Interviewer: The surface to be covered is a patch of loops, edged by helix and strand residues, on a redox-active disulfide protein from Methanobrevibacter. The binder is a nanobody, and numbering runs sequentially along each chain.

The target sequence is: MVYKVEVFTSPTCPHCPGAVRLVEKAKEELGDALDVTIYNTAEAEAMEIARKYHIMYVPTIIIDGEIKFQGAPSYDELMAELK

The starting nanobody is: QVQLQESGGGLVAAGGSLRLSCAASGNTDTIQVTGWYRQAPGKERELVASIGIFGMGIYADSVKGRFTISRDNAKNTVYLAMASLKPEDTAVYYCAAQDAAPRPYPGPEEEDYDYWGQGTQVTVSS

Modelled complex:
């Protein structure tokens, strides 16, 4: 089973680097079980995808097409959604 | 710190229009979500509309099609344009904002808003 994980960020978002590090740590632990994409909403294509999901906040973590976190979760909270 | 100041309330006849403004001052670069809440006498405060970091609005079912939320980033101001007003829209309207805080699950809930204005009265006469 493969989870599709999408992380939405912006260049000046103070908590976005932390969210990215958590998802990258999860990818290291779970390997091929995660398909991770990091979006930078300064890019027009990423912004259009963010609008499609109706994202209100960054960082936002979407798992299998559903918003699961708005803000940076703890690692334990993230891993709970991936098990 | 952020301060929010509402304006634009008042008395209006049913069917009329008002535009509320929420001017933000202070350290506003950290604001991501701004919302309008209202509270009628004897009722719980309820979400009316919110606008996200990318300018997309979400509305309560009771105001969809009649109210529009928008943002002017140059003025640090969020607007609520209210049309086709009804007596049941009578309430104190509050502006609220969510900061870019390190919380694991900020959401649309009233408790997730960090800053609140003092409120502006809207009265719709029949």
């Amino acid at each position: 089973m493969v989870y599709k994980v999408e992380v939405f960020t912006s260049p000046t978002c103070p908590h976005c680097p932390g969210a990215v590090r958590l998802v990258e740590k999860a990818k290291e632990e779970l390997g091929d079980a995660l398909d991770v994409t990091i979006y930078n909403t300064a890019e027009a294509e990423a912004m259009e995808i963010a609008r499609k999901y109706h994202i209100m906040y960054v960082p936002t973590i979407i798992i299998d097409g559903e918003i699961k976190f708005q803000g940076a979760p703890s690692y334990d909270e993230l891993m709970a959604e991936l098990k | 710190q952020v301060q929010l100041q509402e304006s634009g309330g008042g008395l209006v006849a049913a069917g009329g229009s008002l535009r509320l403004s929420c001017a933000a001052s202070g350290n506003t670069d950290t604001i991501q979500v701004t919302g309008w809440y209202r509270q009628a006498p004897g009722k719980e405060r309820e979400l009316v509309a919110s606008i996200g970091i990318f300018g997309m609005g979400i509305y309560a079912d009771s105001v969809k099609g009649r109210f529009t939320i928008s943002r002017d980033n140059a003025k640090n101001t969020v607007y609520l344009a209210m049309a086709s007003l009804k007596p049941e829209d009578t309430a104190v309207y509050y502006c609220a904002a969510q900061d870019a805080a390190p919380r694991p699950y900020p959401g649309p809930e009233e408790e997730d808003y960090d800053y609140w204005g003092q409120g502006t009265q809207v009265t719709v006469s029949s």

What does this surface offer?

Designer: One stretch of the target runs from Thr12 to His15, another from His54 to Val58, rich in hydrophobic side chains, and a third from Gln70 to Ala72. Every structure and effect on binding here is computed, not measured. The starting nanobody has no reliable placement on the target.

Interviewer: What happens with tyrosine in place of the binder's Pro104, in CDR3?

Designer: It is predicted to be tolerated, with no gain. The aromatic ring leaves the placement uncertain, and the starting design remains the current lead.

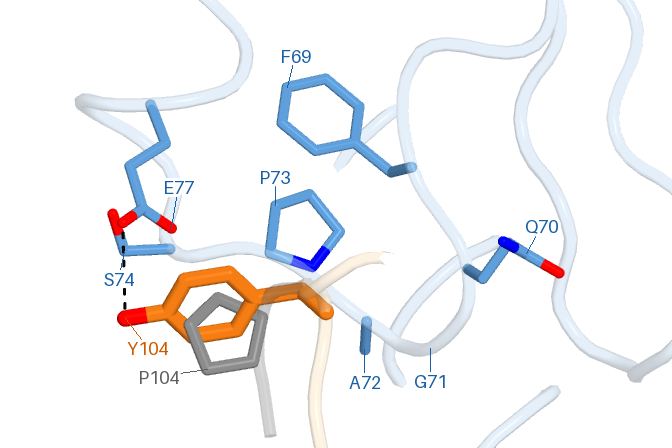
Tyrosine (orange) in place of Pro104 (gray), with target residues in blue, including Phe69, Gln70 and Pro73. Dashes in these pictures mark polar contacts in a single prediction; the text goes by what most predictions agree on, which may be fewer bonds.

Interviewer: And asparagine in place of Phe54 in CDR2, with histidine in place of Pro102 in CDR3?

Designer: The pair is predicted to be damaging. Both positions become more polar, but without a dependable pose, contacts cannot explain the loss.

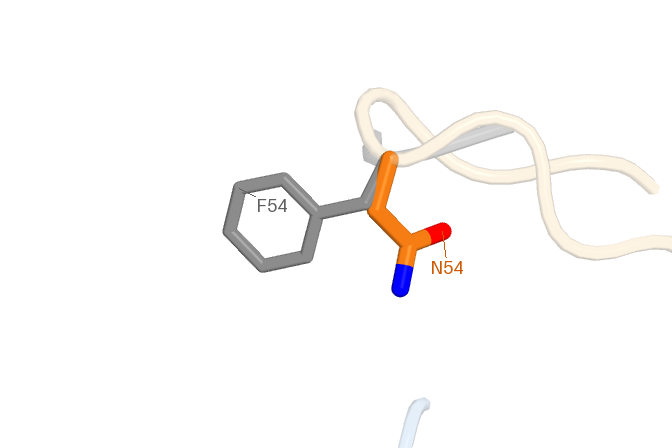
Asparagine in place of Phe54, with the old binder laid onto the new pose and no target residue nearby.

Interviewer: What about valine in place of Ile53 in CDR2, with glycine in place of Pro104?

Designer: These are predicted to be tolerated, leaving the current lead unchanged. A shorter side chain and a freer backbone produce no settled pose.

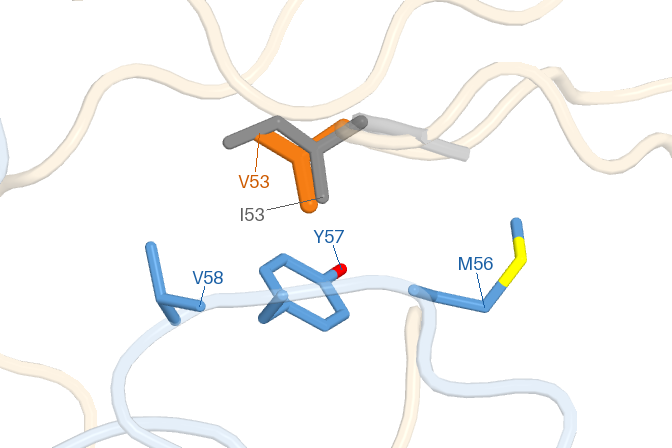
Valine in place of Ile53, beside target Met56, Tyr57 and Val58.

Interviewer: Valine in place of Gln32 in CDR1, and leucine in place of Met56 in CDR2?

Designer: This candidate is predicted to be damaging. Branched hydrocarbons replace an amide and a flexible thioether, but the placement is too uncertain to show why that hurts.

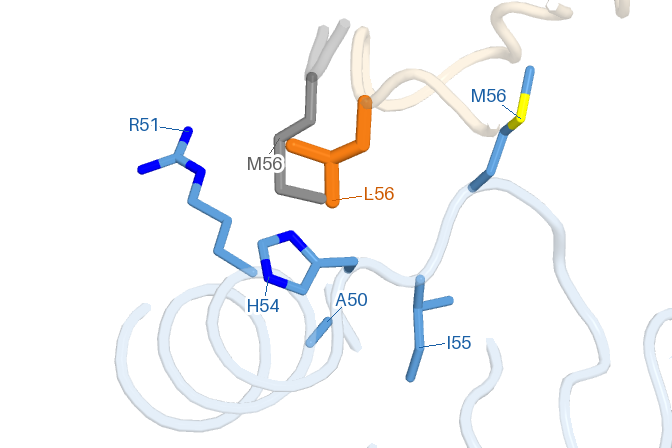
Leucine in place of binder Met56, near target Arg51, His54 and Met56.

Interviewer: How about glutamate in place of Gln32 and aspartate in place of Phe54?

Designer: Adding these negative charges is predicted to be damaging. There are again no trustworthy contacts to explain it.

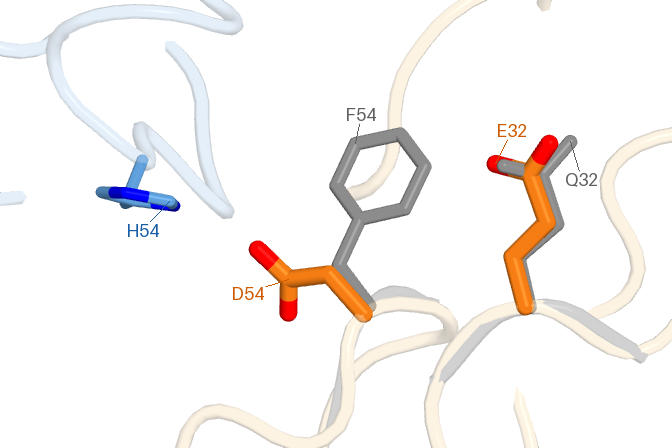
Glutamate in place of Gln32 and aspartate in place of Phe54, with target His54 and the old binder laid onto the new pose.

Interviewer: Proline in place of Ile51 in CDR2, with serine in place of Arg103 in CDR3?

Designer: A damaging effect is predicted. Proline restricts the backbone and serine removes a charge, though with no clear pose the cause stays open.

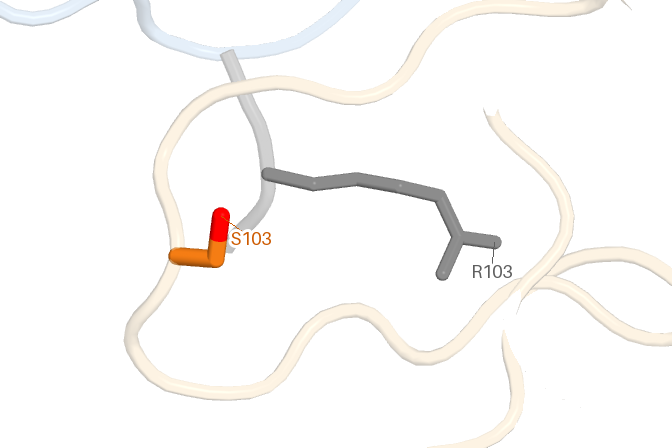
Serine in place of Arg103, with no target residue close enough to draw.

Interviewer: What of valine in place of Gln32, now with leucine in place of Ala101 in CDR3?

Designer: This more hydrophobic candidate is predicted to be damaging. Its contacts are unresolved, and the starting design is still the current lead.

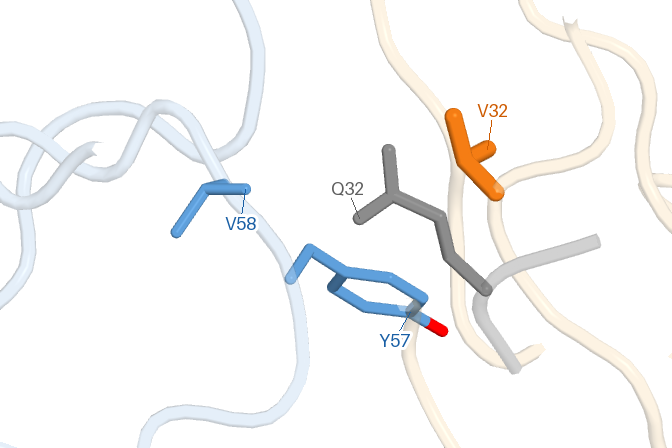
Valine in place of Gln32, beside target Tyr57 and Val58.

Interviewer: And serine in place of Ala101, with tyrosine in place of Pro106, both in CDR3?

Designer: Together they are predicted to be advantageous, and this becomes the current lead. A credible pose emerges: Ser101 grazes target His15, while Tyr106 rests against target Tyr57 and Gly71. This candidate alone cannot tell us which substitution matters.

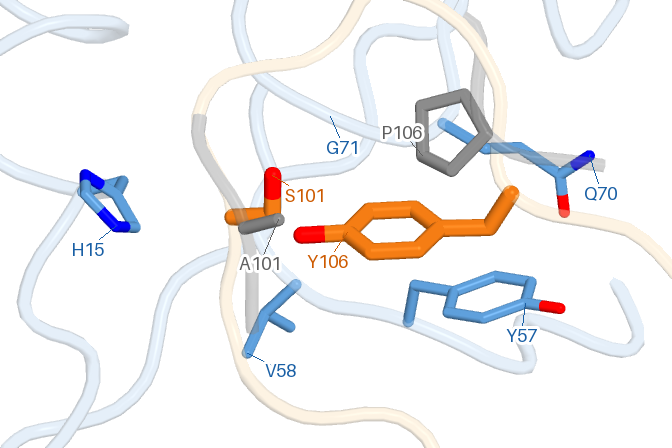
Serine in place of Ala101 and tyrosine in place of Pro106, near target His15, Tyr57 and Gly71.

Interviewer: From there, what does histidine in place of Tyr106 do?

Designer: It is predicted to be tolerated, but is not kept. His106 loses the tyrosine's packing, and binder Ala100 leaves target Pro14. Other contacts may compensate, including a new backbone hydrogen bond between binder Asp99 and target Tyr57.

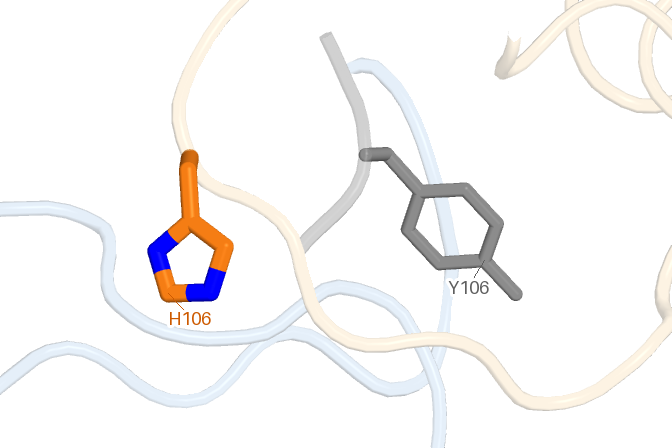
Histidine in place of Tyr106, with the old binder laid onto the new pose and no target residue nearby.

Interviewer: Aspartate in place of Gln32, with leucine in place of Gly52 in CDR2?

Designer: That is predicted to be severely damaging, and the defined pose disappears. Gln32 in the current lead lies against target Tyr57 and Val58 and hydrogen-bonds to the Val58 backbone, while Gly52 brushes target Met56. Aspartate may be a poor stand-in for that amide, or leucine may lack room.

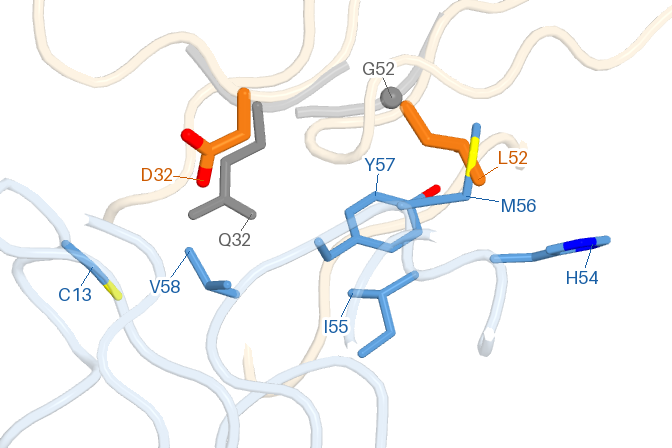
Aspartate in place of Gln32 and leucine in place of Gly52, laid onto the earlier pose near target Met56, Tyr57 and Val58.

Interviewer: What about isoleucine in place of Arg103?

Designer: The substitution is predicted to be damaging, and the placement becomes uncertain. Arg103 has no consistent target contact to lose, so contacts do not explain this.

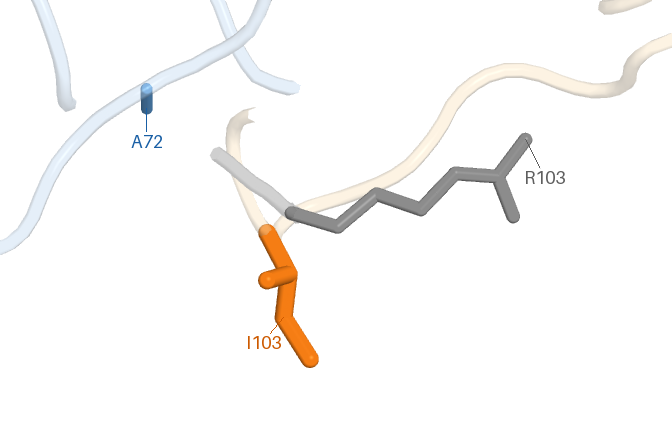
Isoleucine in place of Arg103, near target Ala72.

Interviewer: And proline in place of Tyr106, restoring the original residue?

Designer: The reversal is predicted to be tolerated, though the current lead keeps tyrosine. Proline still meets target Tyr57, and touches Gln70 instead of Gly71. Since only Ser101 now differs from the start, serine probably accounts for much of the earlier gain.

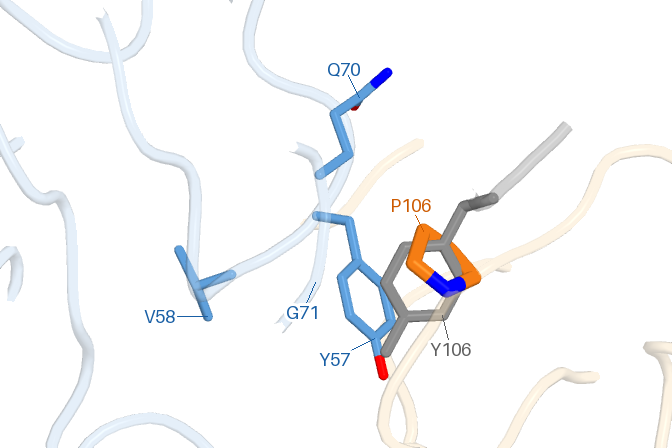
Proline in place of Tyr106, near target Tyr57, Gln70 and Gly71.

Interviewer: Serine in place of Asp29 in CDR1, with phenylalanine in place of the binder's Met56?

Designer: Predicted to be advantageous, both enter the current lead. Phe56 lies against target His54 and Met56 as methionine does, perhaps more snugly with its flat ring. Ser29 gives up aspartate's faint contact with target Thr12. CDR3 also shifts: Tyr105 takes over from Tyr106 against target Tyr57 and forms a main-chain hydrogen bond with target Gln70. Neither substitution can take sole credit.

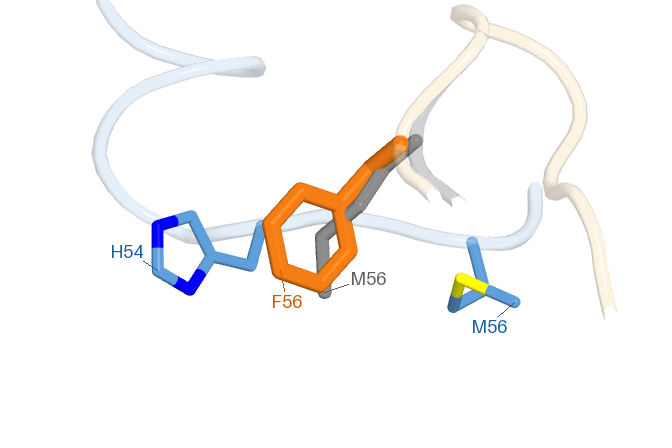
Phenylalanine in place of binder Met56, beside target His54 and Met56.

Interviewer: How does proline in place of Gly52 fare?

Designer: It is predicted to be severely damaging. Glycine's light contact with target Met56 gives way to an unresolved pose. Taken with the leucine candidate, this suggests the position needs glycine's small size or backbone freedom.

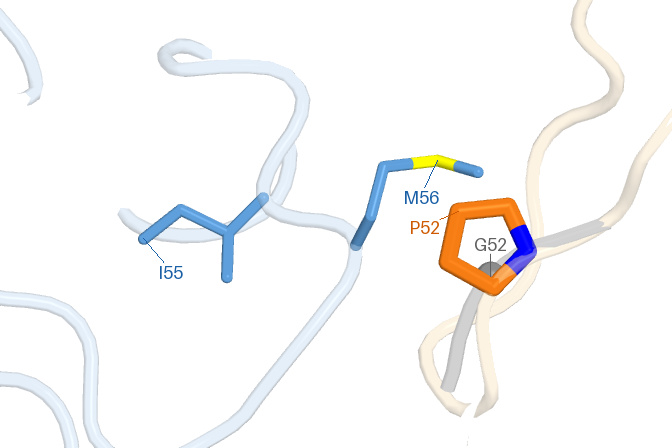
Proline in place of Gly52, laid onto the earlier pose beside target Ile55 and Met56.

Interviewer: And histidine in place of Arg103?

Designer: This is predicted to be strongly advantageous and is carried forward. Where arginine only skims target Gln70 and Gly71, His103 makes a backbone hydrogen bond to target Tyr57. Binder Ala100 gains packing against that tyrosine, which binder Tyr105 leaves, and a backbone hydrogen bond to target His15. Binder Pro104 moves from target Pro73 to His15. Histidine may favor a loop shape that long arginine and branched isoleucine do not.

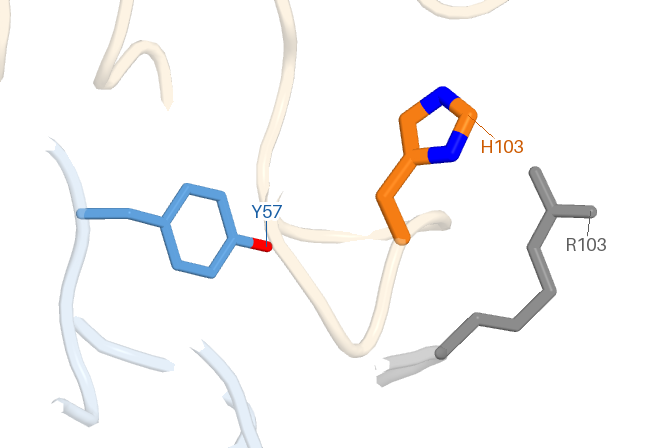
Histidine in place of Arg103, beside target Tyr57, with the old binder laid onto the new pose.

Interviewer: What about alanine in place of Ser101 together with proline in place of Tyr106?

Designer: The combination is predicted to be damaging. Ala101 keeps the backbone hydrogen bond to target His15. Pro106 still touches target Tyr57 and Gln70, but loses tyrosine's contact with target Met56 and its main-chain hydrogen bond with Gln70. Proline's missing amide hydrogen may matter in the rearranged loop despite being tolerated earlier, or losing serine may be responsible.

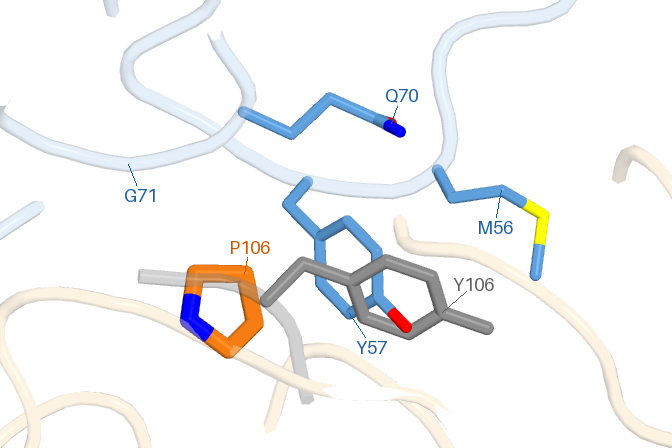
Proline in place of Tyr106, near target Met56, Tyr57 and Gln70.

Interviewer: And glycine in place of both Thr30 in CDR1 and Ala100 in CDR3?

Designer: A severely damaging effect is predicted. Both original residues press against target Pro14, with Ala100 also engaging target Tyr57 and His15, whereas neither glycine holds a contact. Backbone hydrogen bonds to the target at Ser29, Ser101 and His103 vanish too. Lost packing and looser loops could both contribute.

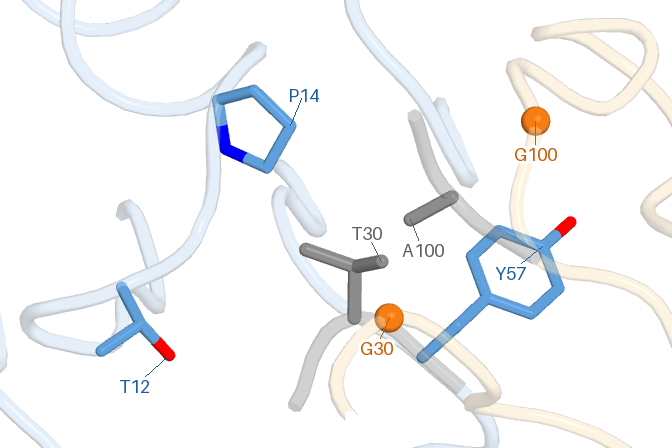
Glycine in place of Thr30 and Ala100, near target Thr12, Pro14 and Tyr57.

Interviewer: Which design is best overall?

Designer: The one carrying Ser29, Phe56, Ser101, His103 and Tyr106. It is predicted to be far better than the start, with a confidently modelled interface.

Its sequence is: QVQLQESGGGLVAAGGSLRLSCAASGNTSTIQVTGWYRQAPGKERELVASIGIFGFGIYADSVKGRFTISRDNAKNTVYLAMASLKPEDTAVYYCAAQDASPHPYYGPEEEDYDYWGQGTQVTVSS

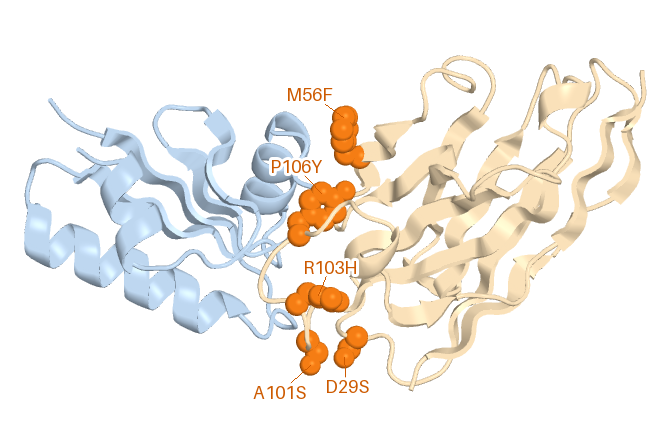
The final complex, with the target pale blue, the binder pale orange and side chains that differ from the start as orange spheres.

Interviewer: So what does this target want from a binder?

Designer: The predictions favor hydrophobic cover around target Met56 and Tyr57, secured by backbone hydrogen bonds. Binder Val33, Ile53, Ile58 and Tyr106 supply that cover, and the amide of Gln32 reaches the backbone of target Val58. In CDR2, aromatic Phe54 sits among target Thr41, Met47, Ala50, Ile55 and Val58, while Phe56 meets target His54.

They also favor small side chains, Thr30 and Ala100, against target Pro14, and a CDR3 with serine at 101 and histidine at 103, hydrogen-bonding through backbone groups with target His15, Tyr57, Gln70 and Ala72. They argue against proline at binder position 52 and isoleucine at 103. On the less direct evidence of paired substitutions, they also discourage bulk at 52, replacing Gln32, making Phe54 polar, and stripping Thr30 and Ala100 down to glycine.